# Nanobody substitutions against ribosomal protein bS20

The site on small ribosomal subunit protein bS20 from Anaplasma marginale posed a problem of mixed chemistry. Its helices presented leucines, valines and alanines among acidic and basic side chains, so a binder had to cover nonpolar surface while accommodating charges of both signs. All structures and binding outcomes here were computed, and none was measured.

Target sequence: MPNHSSAKKMVRVIKERTFSNRVRKSRVRNSVKKFLAVLESKGHLEDAVTAFRAAESNIHKCVNKGVMHRNTAARKVKSLAAKLKAFDLSLQGTST

Starting nanobody (VHH): EVQLVESGGGLVQAGGSLRLSCVASGITSSGFIIAWYRQPPGNERDWVATIFRLVSDYADSVKGRFTVSRDNAKNTLYLQMNSLEPEDTATYYCWDYFRIIWGQGTLVTVSS

Residues are numbered sequentially along each chain, not by an antibody scheme. Both chains had T50, F52 and R53 at the interface, so ownership matters throughout.

In the starting model, the binder's CDR2 lay across target L45, E46, V49, L84 and D88, while its CDR3 and I33 of CDR1 met the helix carrying target A81. From the framework, binder Y37 hydrogen-bonded to target E56 and binder W47 rested against target R53. Each trial altered the template, meaning the best design up to that point, and was judged against it.

## 1. R53N

With R53N in place, the target was predicted to be engaged less well than by the template. Binder R53, in CDR2, had packed against target L45 and D88 and formed a salt bridge with the latter. Asparagine is shorter and neutral, so it probably could neither reach as far nor compensate the carboxylate's charge. The variant had no reliable docked structure, and the template was kept.

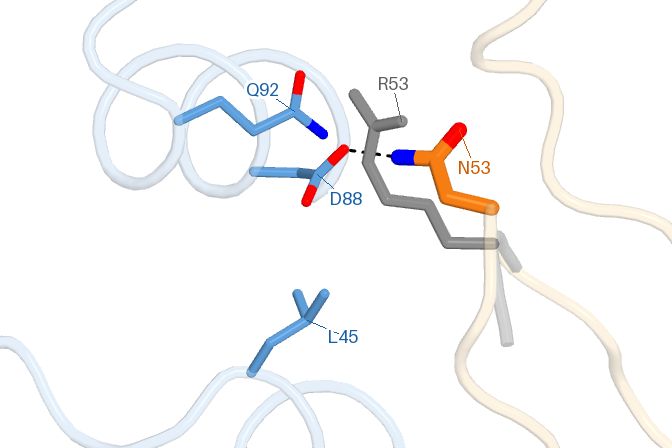
R53N beside target L45, D88 and Q92, with the old side chain in gray, the new one in orange and target residues in blue. Here and below, any dashes link polar atoms that lie close in one sampled model; the discussion ignores those that don't recur across predictions.

## 2. V55N

It seemed from the model that V55N left affinity for the target lower. Binder V55, also in CDR2, had sat against target L45, E46 and V49. The asparagine variant could not be placed with confidence and was dropped. A likely explanation is that an amide gives up water to lie against leucine and valine, whose side chains offer no hydrogen bonds in return.

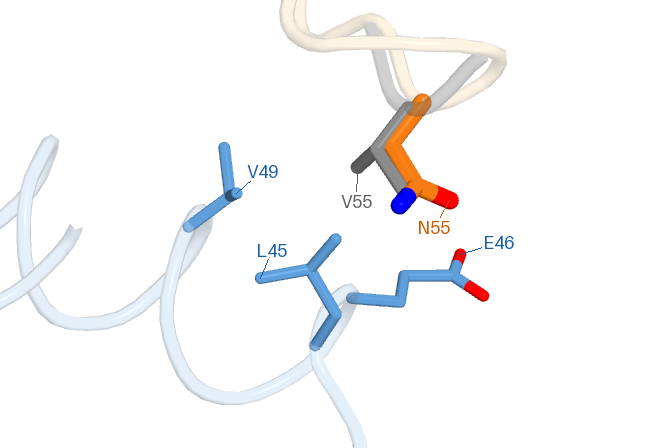
V55N near target L45, E46 and V49, with the variant laid onto the earlier design's pose.

## 3. Y97M

Given Y97M, the model expected diminished binding. Binder Y97, in CDR3, had touched target F52, E56, V77 and A81 and made a hydrogen bond to E56. Methionine kept some nonpolar bulk but had neither the flat ring nor the hydroxyl, and either loss could have mattered. Its binding mode remained uncertain, and tyrosine stayed.

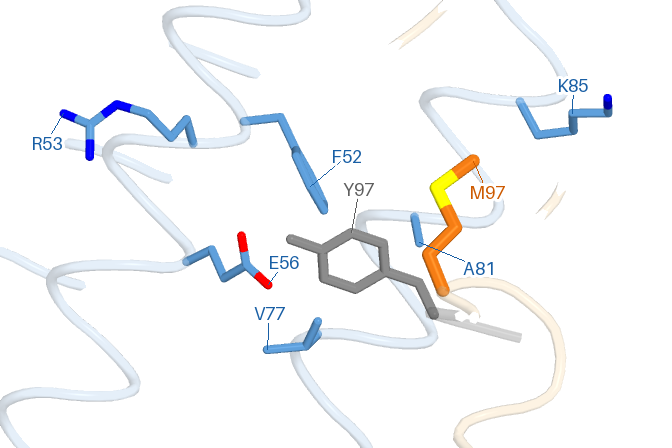
Y97M among target F52, R53, E56, V77, A81 and K85.

## 4. Y97L

Variant Y97L was predicted to be affinity-lowering. Leucine offered a branched, less flexible hydrocarbon to the surface around target F52 and V77, but it too lacked a hydrogen-bonding group for target E56. No dependable complex emerged, and the template stood. Together with methionine, this suggested that hydrophobicity alone was insufficient here.

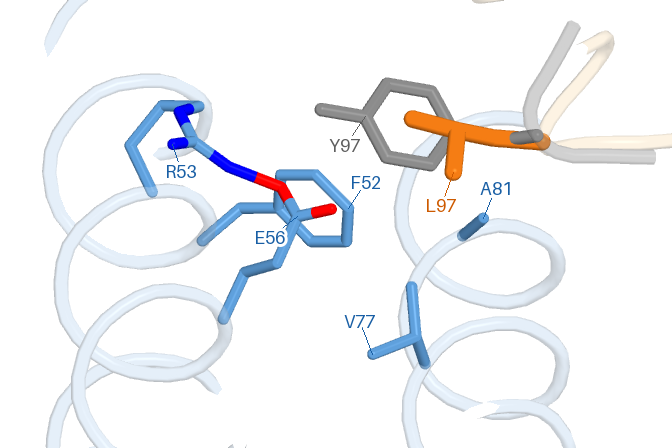
Y97L with target F52, R53, E56, V77 and A81.

## 5. R53Y

As for R53Y, the binder ended up binding far worse in the prediction, with no trustworthy placement on the target. Tyrosine could in principle have covered target L45 and donated a hydrogen bond to target D88. However, it lacked arginine's charge and flexibility, so size and polarity apparently did not replace the salt bridge. The substitution was discarded.

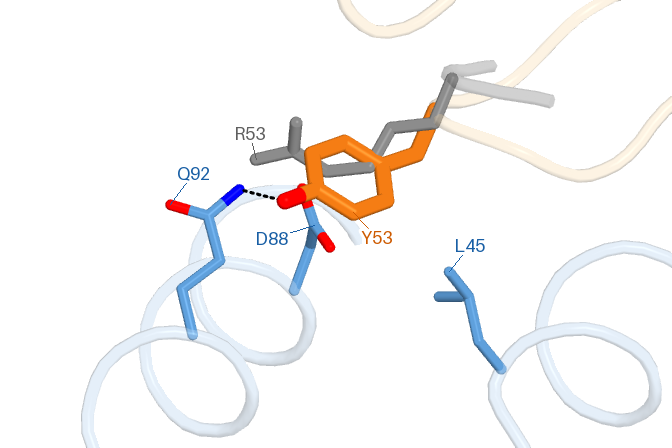
R53Y next to target L45, D88 and Q92.

## 6. V55K

With V55K in place, modelled engagement of the target was far poorer than with the template. Target E46 might have seemed a natural partner for lysine, but the binder's valine had also contacted nonpolar target L45 and V49. The model settled on no convincing arrangement, and valine was retained. As with asparagine, a polar group probably suited this patch badly.

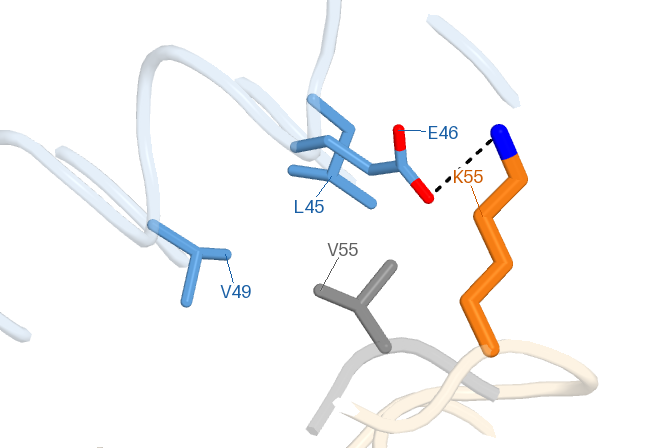
V55K alongside target L45, E46 and V49.

## 7. F98L

F98L appeared to leave predicted affinity higher. Binder F98, in CDR3, had packed on target A81, A82 and K85, and leucine kept the alanine contacts while losing that with K85 in this model. Alanines leave a helix surface shallow, and a smaller aliphatic side chain may have fitted it more comfortably than a rigid ring, although the contacts alone did not explain the gain. F98L entered the template.

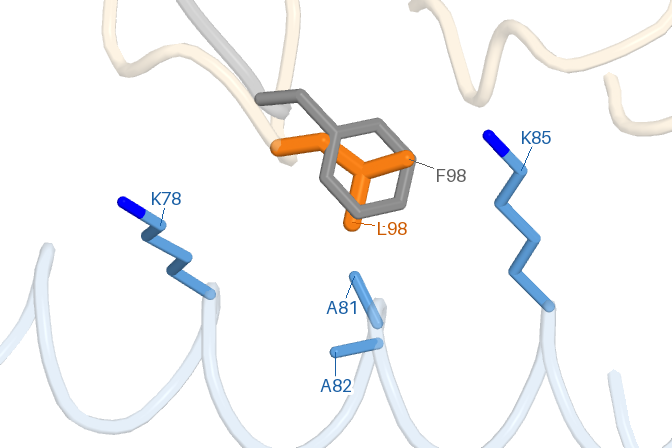
F98L facing target K78, A81, A82 and K85.

## 8. D57L

Given D57L, binding was expected to improve. Binder D57, in CDR2, had packed against target R53 without forming a salt bridge. Leucine preserved that contact and also reached target V49 and T50. It plausibly gained by covering the valine, the threonine methyl and the arginine's hydrocarbon stem, showing that a basic target residue need not be met with an acid. The template now carried D57L/F98L.

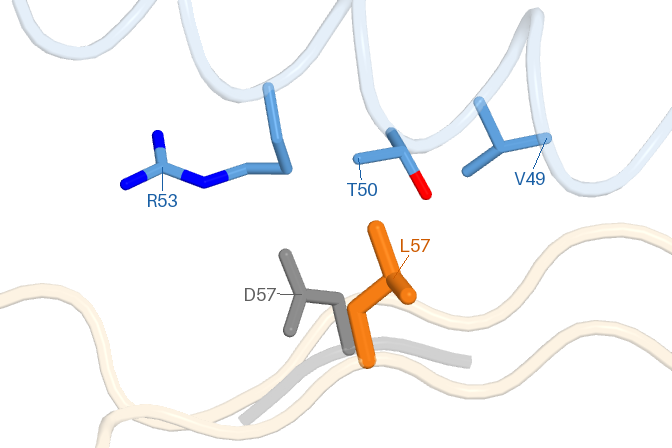
D57L against target V49, T50 and R53.

## 9. L98F

Variant L98F, which restored the original CDR3 residue, was modelled as affinity-lowering. In this background leucine and phenylalanine both touched target A81, A82 and K85, and the variant even added a contact between binder E44 and target N64. The contacts therefore did not account for the decline. Still, the preference for leucine had now appeared with and without D57L, and L98 was kept.

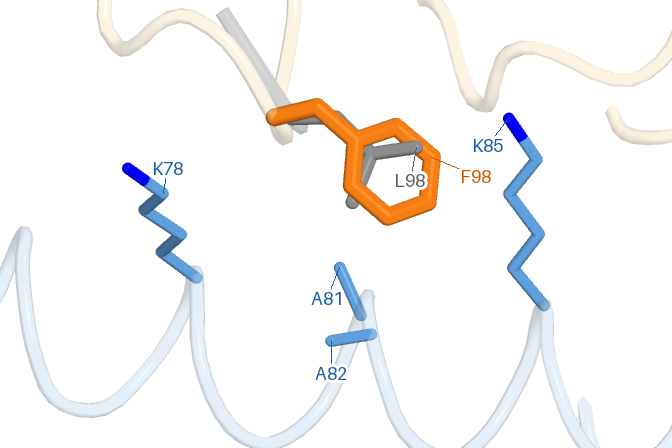
L98F with target K78, A81, A82 and K85.

## 10. F52T

As for F52T, the binder was predicted to bind about as well as before. Binder F52, in CDR2, had spanned target L45, V49, L84 and D88, whereas threonine reached only V49. Nearby, binder L54 picked up target L45, and binder R53 exchanged its L45 contact for one with target Q92. Binder E44 also met target N64.

These adjustments may have offset the missing ring, a reminder that a well-connected residue is not necessarily indispensable. With no clear gain, the template kept phenylalanine.

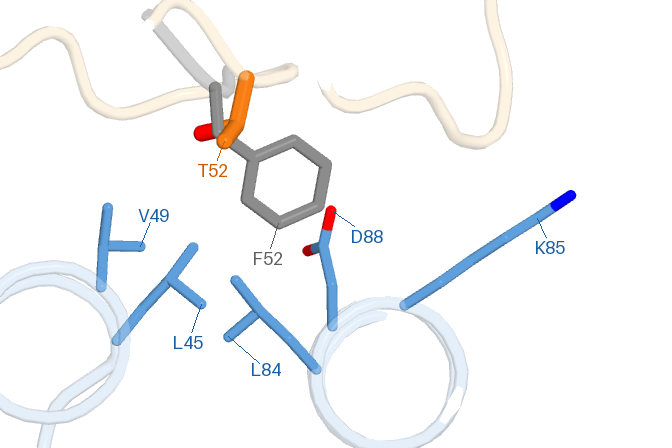
F52T near target L45, V49, L84, K85 and D88.

## 11. T50V

With T50V in place, the target was engaged about as well as by the template, according to the model. Binder T50, in CDR2, had packed on target R53, and valine did the same. The two side chains have nearly the same shape, so the threonine hydroxyl seemed to contribute little. The template was left unchanged.

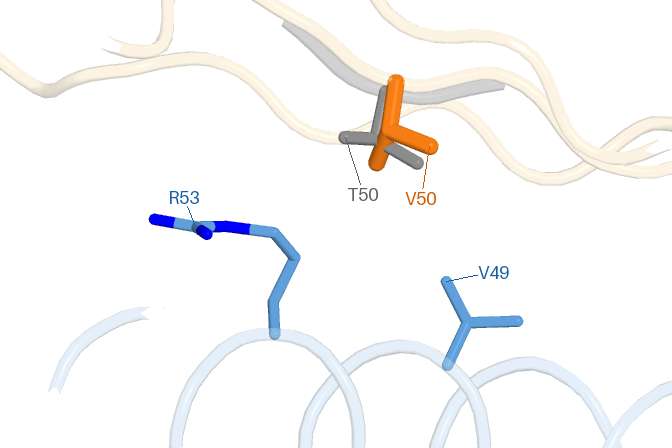
T50V beside target V49 and R53.

## 12. T50P

T50P seemed to leave computed affinity far lower, and the complex could not be modelled with confidence. The threonine's only target contact had been with R53, which made a direct packing loss an unlikely full explanation. Proline removes a backbone NH and restricts the chain, so it may have distorted the strand leading into the CDR2 loop in a way valine did not. It was not adopted.

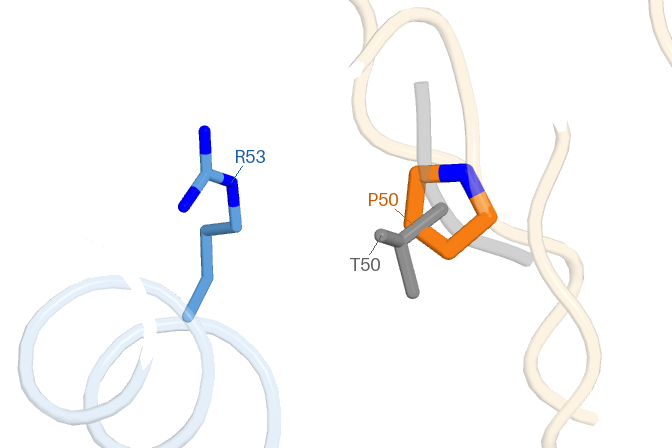
T50P next to target R53.

## 13. R53I/Y97D

Given R53I/Y97D, the model expected greatly diminished binding and found no credible docking. Isoleucine removed the binder's salt bridge to target D88. Aspartate removed the ring that had lain against target F52 and V77, and probably brought a negative charge close to target E56. Either could have been harmful, but the pairing did not separate their effects, and neither was carried forward.

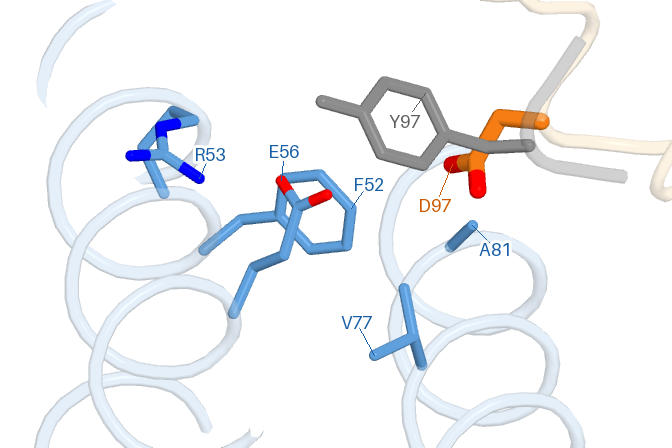
Y97D among target F52, R53, E56, V77 and A81, with the variant laid onto the earlier design's pose.

## 14. Y97V

Variant Y97V was classed as affinity-lowering in the prediction. Valine touched only target A81, giving up the tyrosine's packing on target F52, E56 and V77 and its hydrogen bond to E56. Binder T50 also lost contact with target R53. The short side chain apparently could not span this part of the site, and tyrosine again stayed.

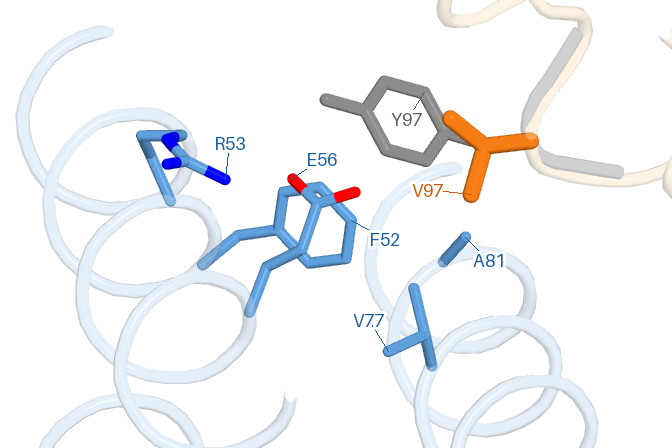
Y97V with target F52, R53, E56, V77 and A81.

## 15. S30R/I100Q

As for S30R/I100Q, the binder ended up with better predicted binding. Binder S30, in CDR1, had made no consistent target contact. Arginine there formed a salt bridge with target D88, packed on target L89 and Q92, and hydrogen-bonded to Q92. In CDR3, binder I100 had touched target A74 and K78, while glutamine retained only K78.

The arginine's new interactions offered an attractive explanation, but neither substitution was tested alone, so the gain belonged to the pair. Both joined the template.

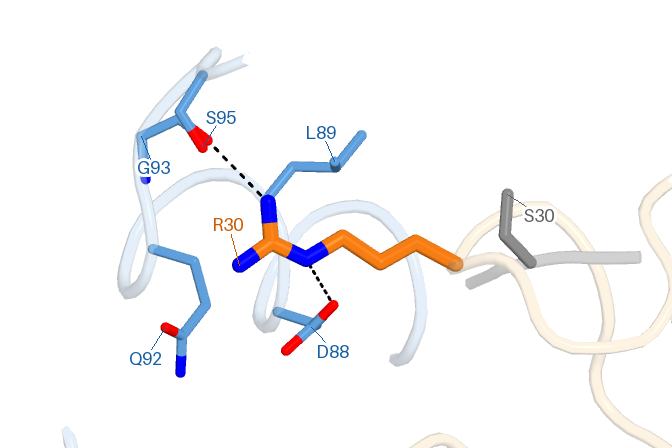
S30R near target D88, L89, Q92, G93 and S95, with the old binder laid onto the new pose.

## 16. R53N

With R53N in the updated template, the target was predicted to be engaged far less well. As in trial 1, the substitution removed the arginine that had packed on target L45 and paired with target D88, and no reliable complex resulted. Binder R30 had now given D88 another partner, yet it apparently could not stand in for binder R53. The template was retained.

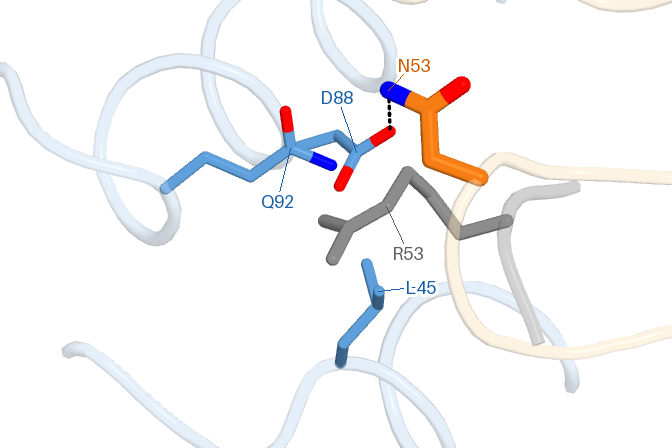
R53N beside target L45, D88 and Q92.

## 17. R53P/V55K

R53P/V55K appeared to leave modelled affinity far lower, with the binder's position unresolved. Proline removed the CDR2 salt bridge to target D88 and may have strained the loop, while lysine replaced the valine lying against target L45, E46 and V49. V55K alone had already been strongly unfavorable in an earlier template, so proline's own share could not be judged. Neither was kept.

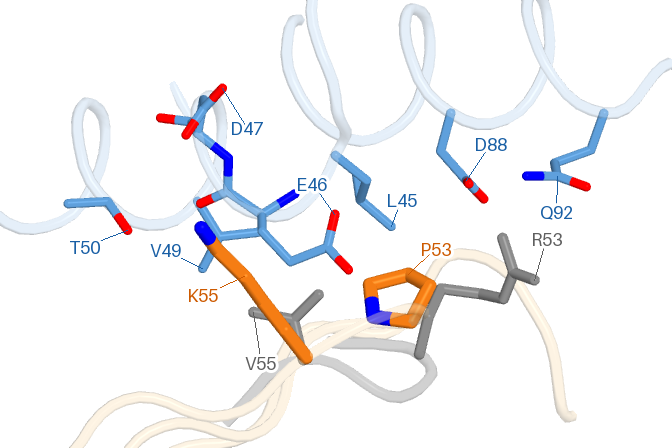
R53P/V55K with target L45, E46, D47, V49, T50, D88 and Q92, with the variant laid onto the earlier design's pose.

## The resulting design

The best design was the template from trial 15, carrying S30R/D57L/F98L/I100Q. It was predicted to bind far better than the starting nanobody, and its interface was modelled with confidence.

Final sequence: EVQLVESGGGLVQAGGSLRLSCVASGITSRGFIIAWYRQPPGNERDWVATIFRLVSLYADSVKGRFTVSRDNAKNTLYLQMNSLEPEDTATYYCWDYLRQIWGQGTLVTVSS

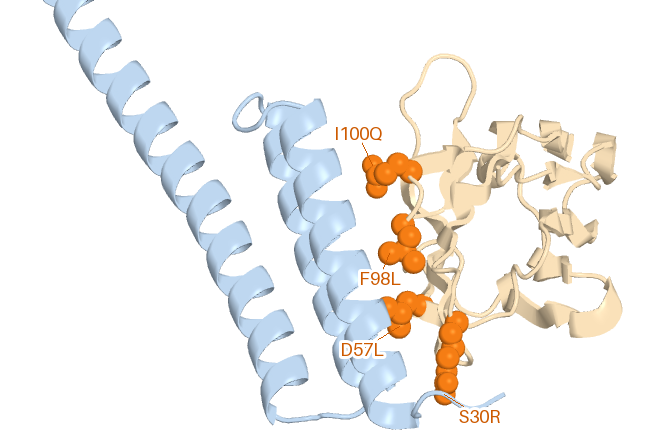
The whole final complex, with the target in pale blue, the binder in pale orange and side chains that differ from the start as orange spheres.

## What the predictions favored

The predictions favored keeping three of the binder's original side chains. Arginine at 53 supplied reach and positive charge for target D88, and tyrosine at 97 combined a ring against target F52 and V77 with a hydrogen bond to E56. Valine at 55 gave compact nonpolar cover to target L45 and V49. Binder I33, Y37 and W47 also held their contacts in the final model, but were never varied.

Around this core, the predictions favored leucine at binder 57, over target V49, T50 and R53, and leucine at 98, over target A81 and A82. Arginine at binder 30, reaching target D88 and Q92, was supported only together with glutamine at 100. Binder 52 accepted phenylalanine or threonine, and binder 50 accepted threonine or valine.

On this computed evidence, the changes to avoid were neutral replacements at binder 53, polar or charged side chains at 55, loss of the tyrosine at 97, a return to phenylalanine at 98, and proline at 50.